Biochemist: What is the target, and where does the binder sit?

Structural biologist: It is a YjjG-family noncanonical pyrimidine nucleotidase from a Clostridiales bacterium. An 88-residue minibinder lays its second and third helices across a patch of strands, loops and helices beside the target's N-terminus. All structures and binding effects here are predictions and may be mistaken.

Biochemist: The target sequence is MIKAAFIDIDNTLLDFNESSKIAIARAFTENGLEYNEKIFPVFKKVNDALWSDVEKKIIDKPYLHEVRFNRVLERLGSGYAGKAEGKNVEKLYLAALHETAVKIDGAAEICDYLSKKYLLCAASNAYYDQQINRLKKAGLLDYFAHIFVSEKIGVNKPDEGFFKACFNALGKVLPSEAVMIGDSVTADIIGAKKYGMQTVWFLPVGAENCAYADFKVKTLSEIKNYL

The starting binder, our first parent, is MNLKELFKKLKEEKKAYEKLKKLFDGELTEEEYNKIEDAQQKYMNALSELIDATKDKEIREFLDKEFEELFEFMRKFFKKRRKYEAEQ

Modelled complex:
């Protein structure tokens, strides 16, 4: 019997990509940089690579924040490289992101559904105060009994230590009595499955398969078919 | 443990939980937060043992309603506890 449901925040409940576009546009404008639609794809490549390196313990989070926008500005090239300090853009980006909470379609409805059937927990590779504020602004905070965030735990998904800390907080709930719902194959699906949890892979775009996903859904409402 | 004994355990844990739950509306000490949290965990475990022990549809529907009510309180409890801890 499933007793607990763990759900990722970024790109599962909150649209990180749309939130980031809004936040980058503000940070660029306030630093005298032109914002256009070519910028987000560059940011996404840099950001995804840096977070992958954090999850693999190649770099730490402070280093990511030190270099992220320097690398973005350099990749953008003429009109951007050397036109602003990456640290200033990073500071404004984080401040704007902290205030931005774009929901994924069906996020409130699925949180309401899961919170009535299971002990609902958030599981996020992020900063605790940021995720608390974003969930509050989105009207989702009150659905959660626990909000597990890598900064406060001290390790990231998919590290076994992340899941161990989560289950220590839940008392006598076994990993086999829990489900992980998320979009990241590596951090959410493989990590949780290797810890002995059931898995629901949220893949709104694409047709990829993962052997570690017990279920795959394209919309959050489809989770009700399995849970 | 047989079904009769599991129902007795559930009744005892629910009674202990309901008694401590009455403290929730007041200002709570850290010790009182810990006592309520322990009681709700023990009640949740008793519900889980009983629902795992039966296939009876009416009993399971009763237990599902008990779980829903418990989870509603647990959300309020942890919200209040997070606020308390942020103020310490």
């Amino acid at each position: 019997m499933i007793k607990a449901a763990f759900i990722d925040i970024d790109n599962t409940l909150l649209d990180f990509n749309e939130s980031s576009k809004i936040a980058i546009a503000r940070a660029f404008t306030e630093n005298g940089l032109e914002y256009n639609e070519k910028i987000f794809p560059v940011f996404k490549k840099v950001n995804d690579a840096l977070w992958s390196d954090v999850e693999k313990k190649i770099i730490d989070k402070p280093y990511l924040h030190e270099v992220r926008f320097n690398r973005v500005l350099e990749r953008l090239g003429s009109g951007y490289a050397g036109k602003a300090e990456g640290k200033n853009v990073e500071k404004l980006y984080l401040a704007a992101l902290h205030e931005t909470a774009v929901k994924i379609d069906g996020a409130a409805e699925i949180c309401d559904y899961l919170s009535k059937k299971y002990l609902l927990c958030a599981a996020s590779n992020a900063y605790y105060d940021q995720q608390i504020n974003r969930l509050k602004k989105a009207g989702l905070l009150d659905y959660f009994a626990h909000i597990f965030v890598s900064e406060k735990i001290g390790v990231n998904k998919p590290d076994e230590g992340f899941f161990k800390a989560c289950f220590n907080a839940l008392g006598k709930v076994l990993p086999s009595e829990a489900v992980m719902i998320g979009d990241s194959v590596t951090a959410d699906i493989i990590g949780a499955k290797k810890y002995g949890m059931q898995t629901v892979w949220f893949l709104p775009v694409g047709a990829e398969n993962c052997a570690y996903a017990d279920f795959k859904v394209k919309t959050l409402s489809e989770i009700k078919n399995y849970l | 443990m047989n079904l009769k004994e599991l129902f007795k355990k559930l009744k005892e844990e629910k009674k202990a939980y309901e008694k401590l739950k009455k403290l929730f509306d007041g200002e709570l000490t850290e010790e009182e937060y810990n006592k309520i949290e322990d009681a709700q965990q023990k009640y949740m475990n008793a519900l889980s043992e009983l629902i795992d022990a039966t296939k009876d549809k009416e009993i399971r529907e009763f237990l599902d309603k008990e779980f829903e009510e418990l989870f509603e309180f647990m959300r309020k409890f942890f919200k209040k506890r997070r606020k308390y801890e942020a103020e310490q």

Would the p.Phe71Met+p.Arg75Lys variant bind less well than the parent?

Structural biologist: Yes, less well, by prediction. In the parent's third helix, Phe71 lies against target Lys117, Tyr118 and Leu119, while Arg75 touches Tyr143 and hydrogen-bonds to the Ser115 backbone. The variant gives up an aromatic ring and a guanidinium group, but cannot be placed reliably, so the cause is unclear.

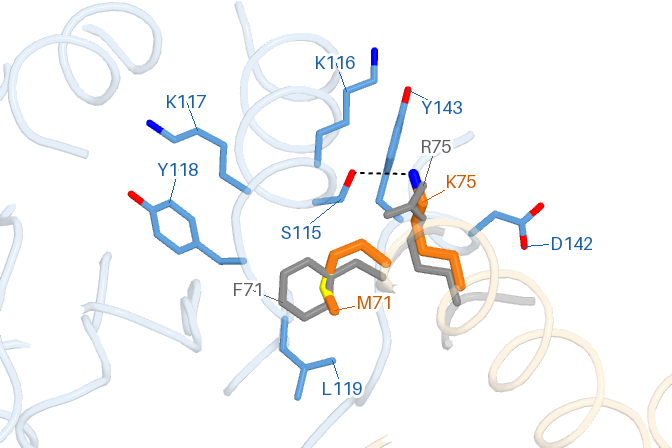
The p.Phe71Met+p.Arg75Lys changes near target Ser115, Tyr118, Leu119 and Tyr143, with old side chains gray, new ones orange and target residues blue. Each close-up shows one of several predicted models, with close polar atoms joined by dashes; some don't hold up in repeat predictions, and the text doesn't count them.

Biochemist: Suppose I say p.Ile51Phe+p.Arg75Tyr would impair recognition. True?

Structural biologist: True; predicted recognition suffers badly. Ile51, on the second helix, originally touches target Met1. A rigid tyrosine might not reproduce Arg75's backbone bond, but no dependable binding arrangement emerges to test that.

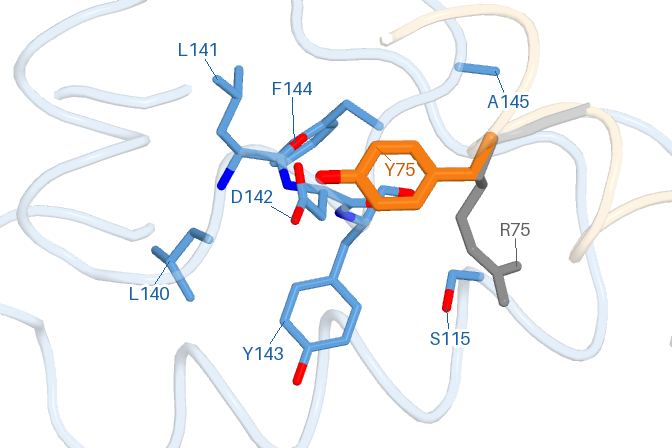
The p.Arg75Tyr change, overlaid on the parent's pose, near target Ser115 and Tyr143.

Biochemist: Does p.Asp52Glu+p.Phe78Leu undermine what the parent does well?

Structural biologist: Yes, severely, in the model. Second-helix Asp52 sits near the like-charged target Glu177, and glutamate keeps that charge. Third-helix Phe78 covers target Ala145 and His146, where leucine offers less surface. The variant's placement is uncertain, and neither change can be singled out.

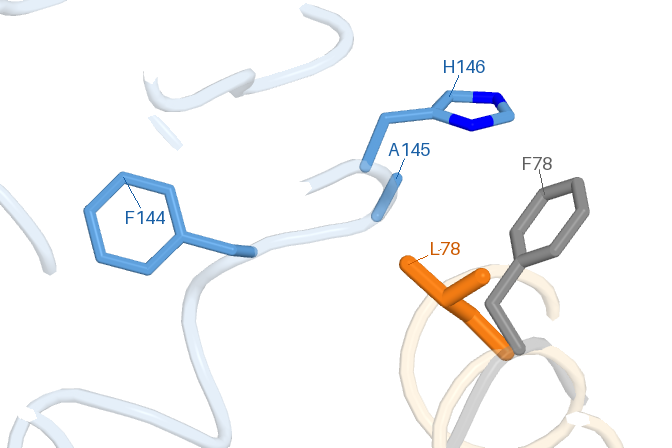
The p.Phe78Leu change, overlaid on the parent's pose, beside target Ala145 and His146.

Biochemist: Does p.Glu68Ser+p.Arg75Lys make a weaker binder?

Structural biologist: Yes, much weaker, as computed. Third-helix Glu68 rests against target Lys116, and serine is shorter and uncharged. Again the binder finds no convincing position. Lysine keeps Arg75's charge, so charge alone may not suffice there, though the accompanying changes cloud that inference.

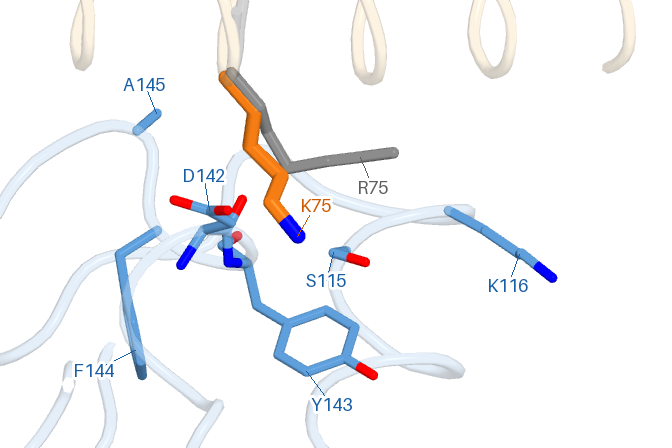
The p.Arg75Lys change, overlaid on the parent's pose, near target Ser115 and Tyr143.

Biochemist: Would p.Gln41Tyr+p.Ile51Asp be a stronger or a weaker candidate?

Structural biologist: Far stronger, the prediction suggests, and it becomes the parent. Second-helix Gln41 only grazes the target loop from Leu170 to Lys172. Tyr41 settles against Leu119, Leu170 and Gly171, and hydrogen-bonds to His146 and the Ala169 backbone. Asp51 simply keeps the Met1 contact. A broad ring with a polar tip seems to suit this mixed surface, though the changes are not separated.

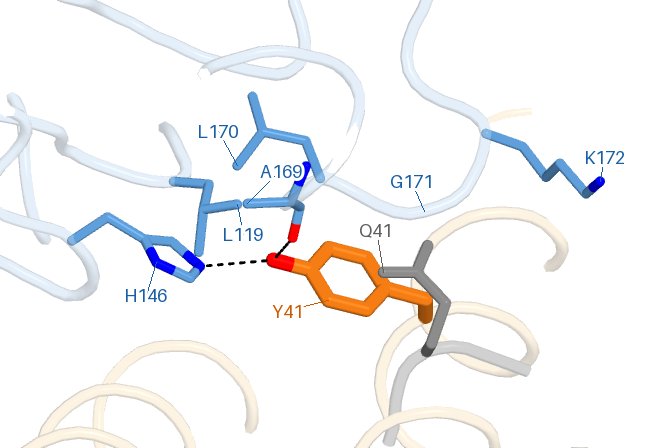
The p.Gln41Tyr change among target Leu119, His146, Ala169, Leu170 and Gly171.

Biochemist: Is p.Glu68Leu+p.Arg82Ala deleterious to binding?

Structural biologist: Yes, it is predicted to be highly deleterious. Leu68 still meets target Lys116, but without a complementary charge. Arg82, late in the third helix, hydrogen-bonds to the target's Ala145 backbone, whereas alanine makes no lasting contact. Binder Tyr41 also shifts from Leu119 toward Val173. Losing arginine's reach is a plausible cause.

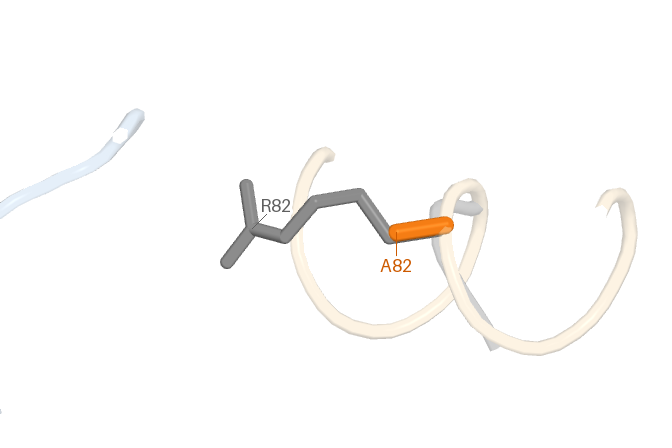
The p.Arg82Ala change, with the parent laid onto the new pose and no target residue near enough to draw.

Biochemist: Would the p.Phe71Ile variant bind less well than the parent?

Structural biologist: No, it is expected to bind better, and we carry it forward. Ile71 keeps target Tyr118 and Leu119 but releases Lys117, and binder Glu68 leaves Lys116. On the second helix, Met44 gains target Leu119, and Ser48 hydrogen-bonds to Lys3 and Glu177. A more compact hydrophobic residue may let that helix settle closer.

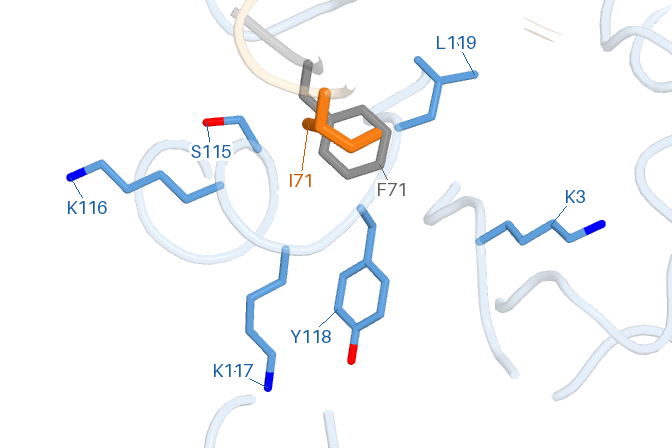
The p.Phe71Ile change beside target Lys117, Tyr118 and Leu119.

Biochemist: My claim is that p.Lys79Met would impair recognition. Is that true?

Structural biologist: True, modelled recognition is impaired. Third-helix Lys79 forms a salt bridge with target Asp142; methionine keeps the contact but cannot pair with the charge. The bonds from binder Tyr41 to His146 and Ser48 to Lys3 also disappear. The charge pair probably helps hold the binder in register.

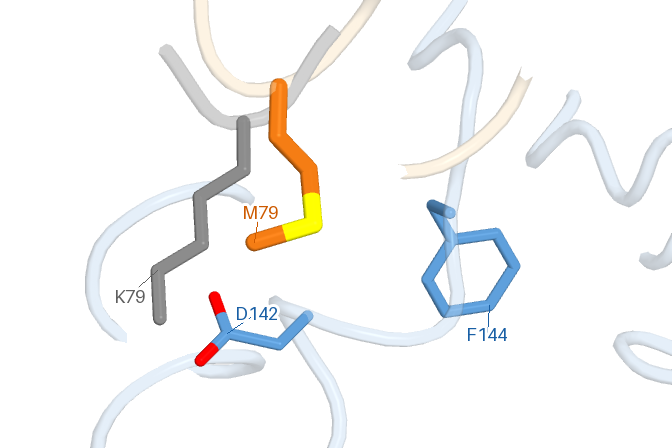
The p.Lys79Met change beside target Asp142 and Phe144.

Biochemist: Does p.Asp51Tyr+p.Lys83Glu undermine the parent's strengths?

Structural biologist: No, it builds on them in the prediction, making this the new parent. Tyr51 touches target Met1 as aspartate did, and binder Ser48 gains Met1 while losing its bond to Glu177. Position 83, on the third helix, has no persistent target contact either way. A ring may suit methionine better than a carboxylate does, but the contacts cannot apportion the gain.

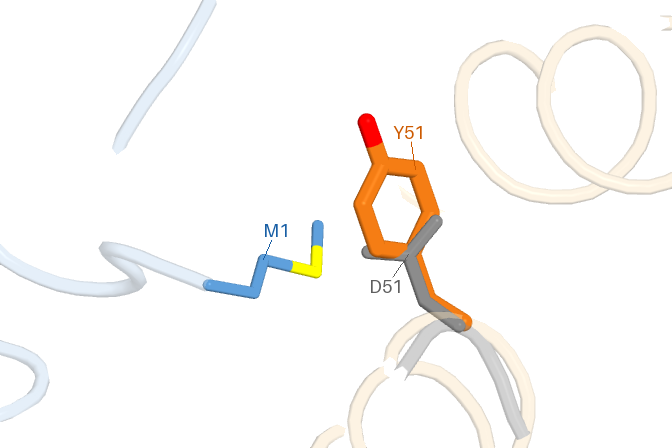
The p.Asp51Tyr change beside target Met1.

Biochemist: Does p.Asn45His+p.Arg75Phe weaken the binder?

Structural biologist: Yes, predicted binding is far weaker. On the second helix, His45 keeps asparagine's hydrogen bond to target Lys3, adds one to the Gly171 backbone and touches Val173. Phe75 spreads onto Leu120, Phe144 and Ala145 but cannot hydrogen-bond to Ser115. Binder Tyr41 loses its His146 bond, and Met44 leaves Leu119. The added contacts apparently do not repay those losses.

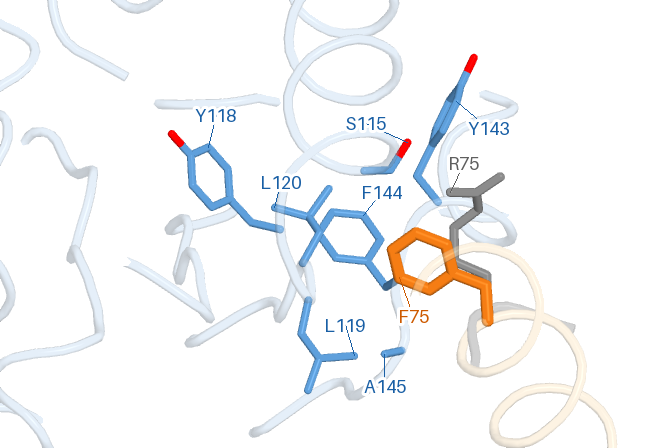
The p.Arg75Phe change among target Ser115, Leu120, Tyr143, Phe144 and Ala145.

Biochemist: Is p.Met44Glu+p.Ile71Thr a stronger or a weaker candidate?

Structural biologist: A much weaker one, computationally. In the parent, Met44 touches target Lys3 and Leu119, and Ile71 touches Tyr118 and Leu119. The variant has no trustworthy docked arrangement, but surrounding a leucine with a carboxylate and a hydroxyl would plausibly spoil a hydrophobic patch.

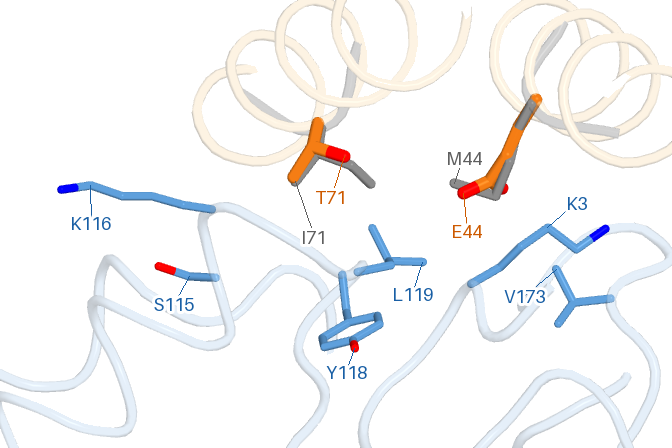
The p.Met44Glu+p.Ile71Thr changes, overlaid on the parent's pose, near target Lys3, Tyr118 and Leu119.

Biochemist: Would p.Tyr41Val+p.Asn45Glu be deleterious?

Structural biologist: Yes, strongly so in the model. Val41 reaches only target Lys172, giving up tyrosine's contacts with Leu119, Leu170, Gly171 and Val173 and its His146 bond. Glu45 trades the Lys3 hydrogen bond for a salt bridge to Lys172. That probably exposed charge pair seems a poor substitute for the ring.

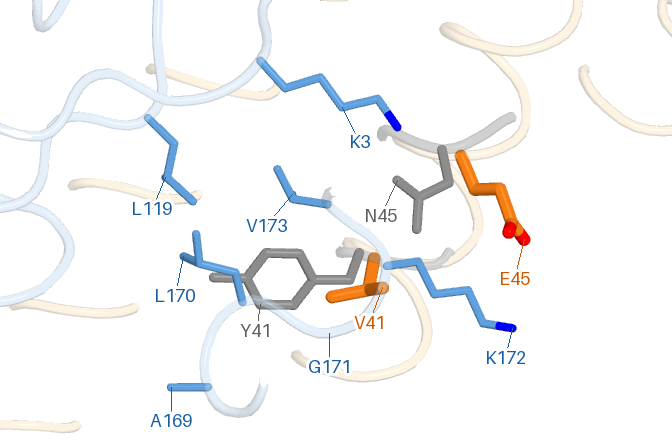
The p.Tyr41Val+p.Asn45Glu changes near target Lys3, Leu119 and Lys172.

Biochemist: Would p.Tyr41Thr+p.Lys79His bind less well than the parent?

Structural biologist: Yes, far less well, by prediction. Thr41 only brushes the target loop that tyrosine rests on; its hydroxyl is presumably too close to the helix to reach His146. His79 bonds to the target's Leu141 and Phe144 backbones but loses the Asp142 salt bridge, while binder Arg82 loses its hold on Phe144 and Ile147. Both changes may contribute.

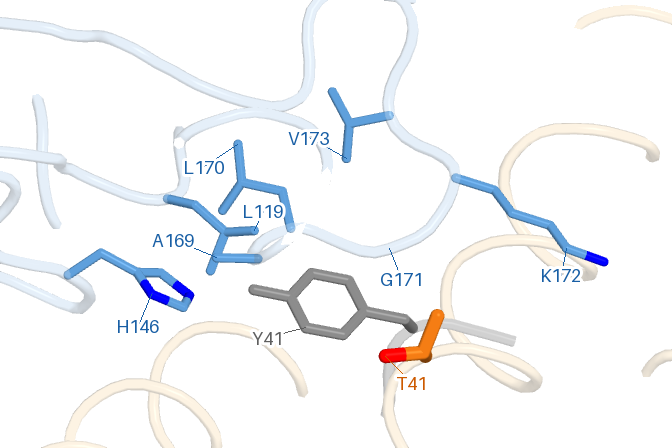
The p.Tyr41Thr change near target His146, Leu170, Gly171 and Lys172.

Biochemist: True or not: p.Tyr41Gln+p.Met44Gln would impair recognition?

Structural biologist: True, with a large computed loss. This restores the starting glutamine at 41 and puts a polar amide at 44, replacing both second-helix residues that meet target Leu119. Lost hydrophobic cover is a reasonable guess, but the variant's position is too uncertain to confirm it.

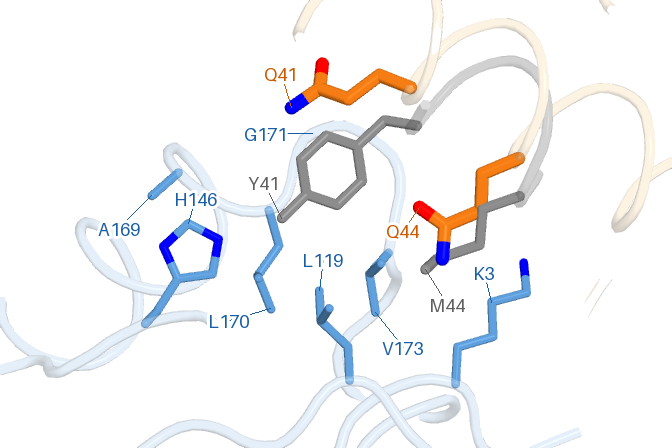
The p.Tyr41Gln+p.Met44Gln changes, overlaid on the parent's pose, near target Lys3, Leu119 and His146.

Biochemist: Does p.Phe78Arg+p.Arg82Tyr undercut what the parent achieves?

Structural biologist: Yes, heavily, the prediction says. Arg78 keeps phenylalanine's contacts with target Ala145 and His146. Arg82 in this parent bonds to the Phe144 backbone and touches Ile147, whereas Tyr82 merely skims Tyr128. Binder Lys79 also loses its packing against Asp142. The contacts cast suspicion on position 82.

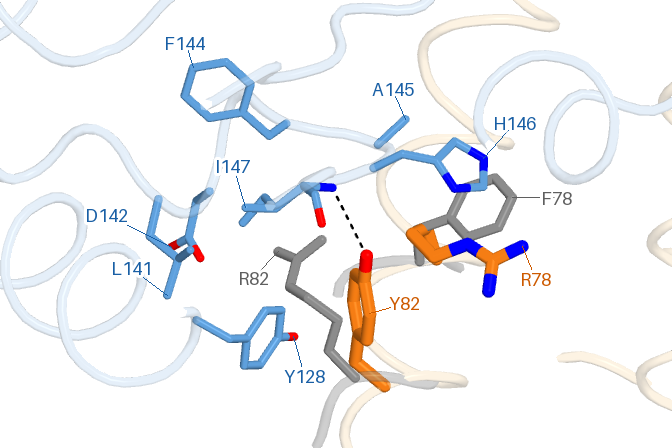
The p.Phe78Arg+p.Arg82Tyr changes near target Tyr128, Phe144, Ala145, His146 and Ile147.

Biochemist: Does p.Tyr51Ile+p.Phe67Leu make a weaker binder?

Structural biologist: Yes, it is expected to be weaker. Ile51 still touches target Met1. Third-helix Phe67 lies against Met1 and Lys3, but leucine hardly reaches Met1, and binder Ser48 loses its Lys3 bond. Asp52 is no longer near target Glu177, yet that does not rescue the variant. Smaller side chains probably cover the target's N-terminus less well.

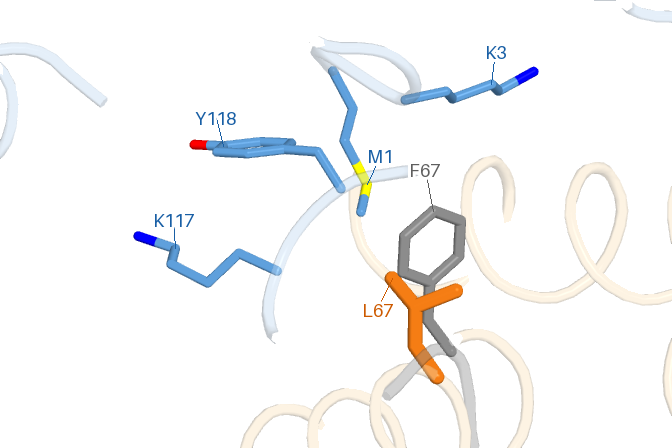
The p.Phe67Leu change near target Met1 and Lys3.

Biochemist: Would p.Tyr41Arg+p.Phe78Tyr be the stronger candidate or the weaker?

Structural biologist: The weaker by far, as modelled. Arg41 bonds to the target's Ala169 backbone and touches Gly171, but lacks tyrosine's His146 bond and hydrophobic contacts. Tyr78 keeps Ala145 and His146 and adds Leu119, which binder Met44 loses. Length alone seems unable to replace the ring at 41, though Tyr78 may share the blame.

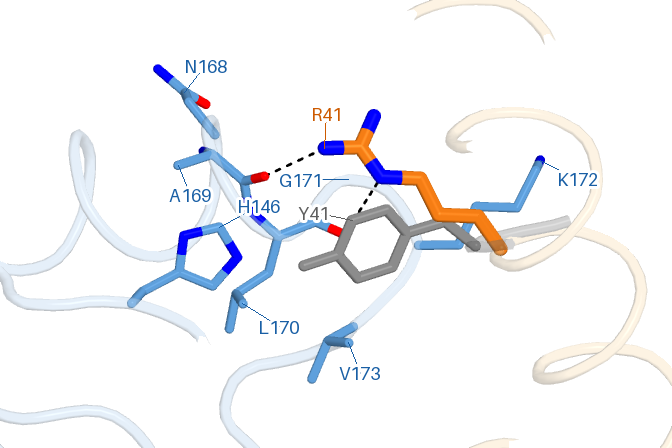
The p.Tyr41Arg change near target His146, Ala169 and Gly171.

Biochemist: Is p.Phe78Arg alone deleterious?

Structural biologist: No, it is predicted to be about neutral, and the parent stays. Arginine covers target Ala145 and His146 as phenylalanine does, perhaps with its long stem and flat tip. So the earlier loss with p.Phe78Arg+p.Arg82Tyr probably comes from p.Arg82Tyr, alone or in that combination.

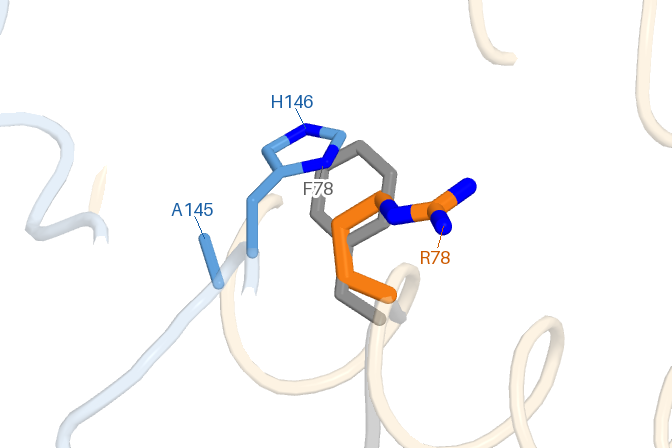
The p.Phe78Arg change beside target Ala145 and His146.

Biochemist: Which design comes out best overall?

Structural biologist: The one carrying p.Gln41Tyr+p.Ile51Tyr+p.Phe71Ile+p.Lys83Glu relative to the start. It is predicted to bind far better than the starting design, with a confidently modelled interface.

Its sequence is MNLKELFKKLKEEKKAYEKLKKLFDGELTEEEYNKIEDAQYKYMNALSELYDATKDKEIREFLDKEFEELIEFMRKFFKKRREYEAEQ

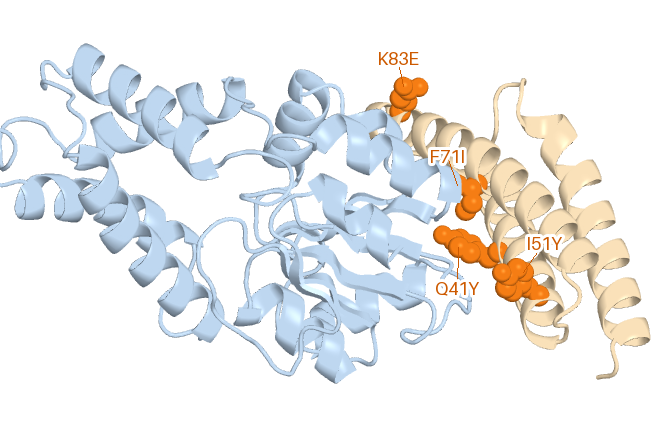
The final complex, with the target pale blue, the binder pale orange and side chains that differ from the start as orange spheres.

Biochemist: What does this target want from a binder?

Structural biologist: The predictions favor hydrophobic cover around target Leu119, from binder Tyr41, Met44, Ile71 and Met74, with Tyr41 also hydrogen-bonding to His146. Isoleucine does better than phenylalanine at 71. At target Met1 and Lys3, they favor aromatic Tyr51 and Phe67, with small polar Asn45 and Ser48 bonding to Lys3.

Along the third helix, they favor Arg75 and Arg82 for reaching the target's backbone, and Lys79 for pairing with Asp142. Position 78 accepts phenylalanine or arginine over Ala145 and His146.

They argue against swapping Tyr41 for a smaller or charged residue, making 44 or 71 polar, replacing Arg75 or Arg82, or neutralizing Lys79. Most of that evidence comes from paired changes, so individual roles remain inferences. Gaining new contacts is no guarantee of better predicted binding when the established ones are lost.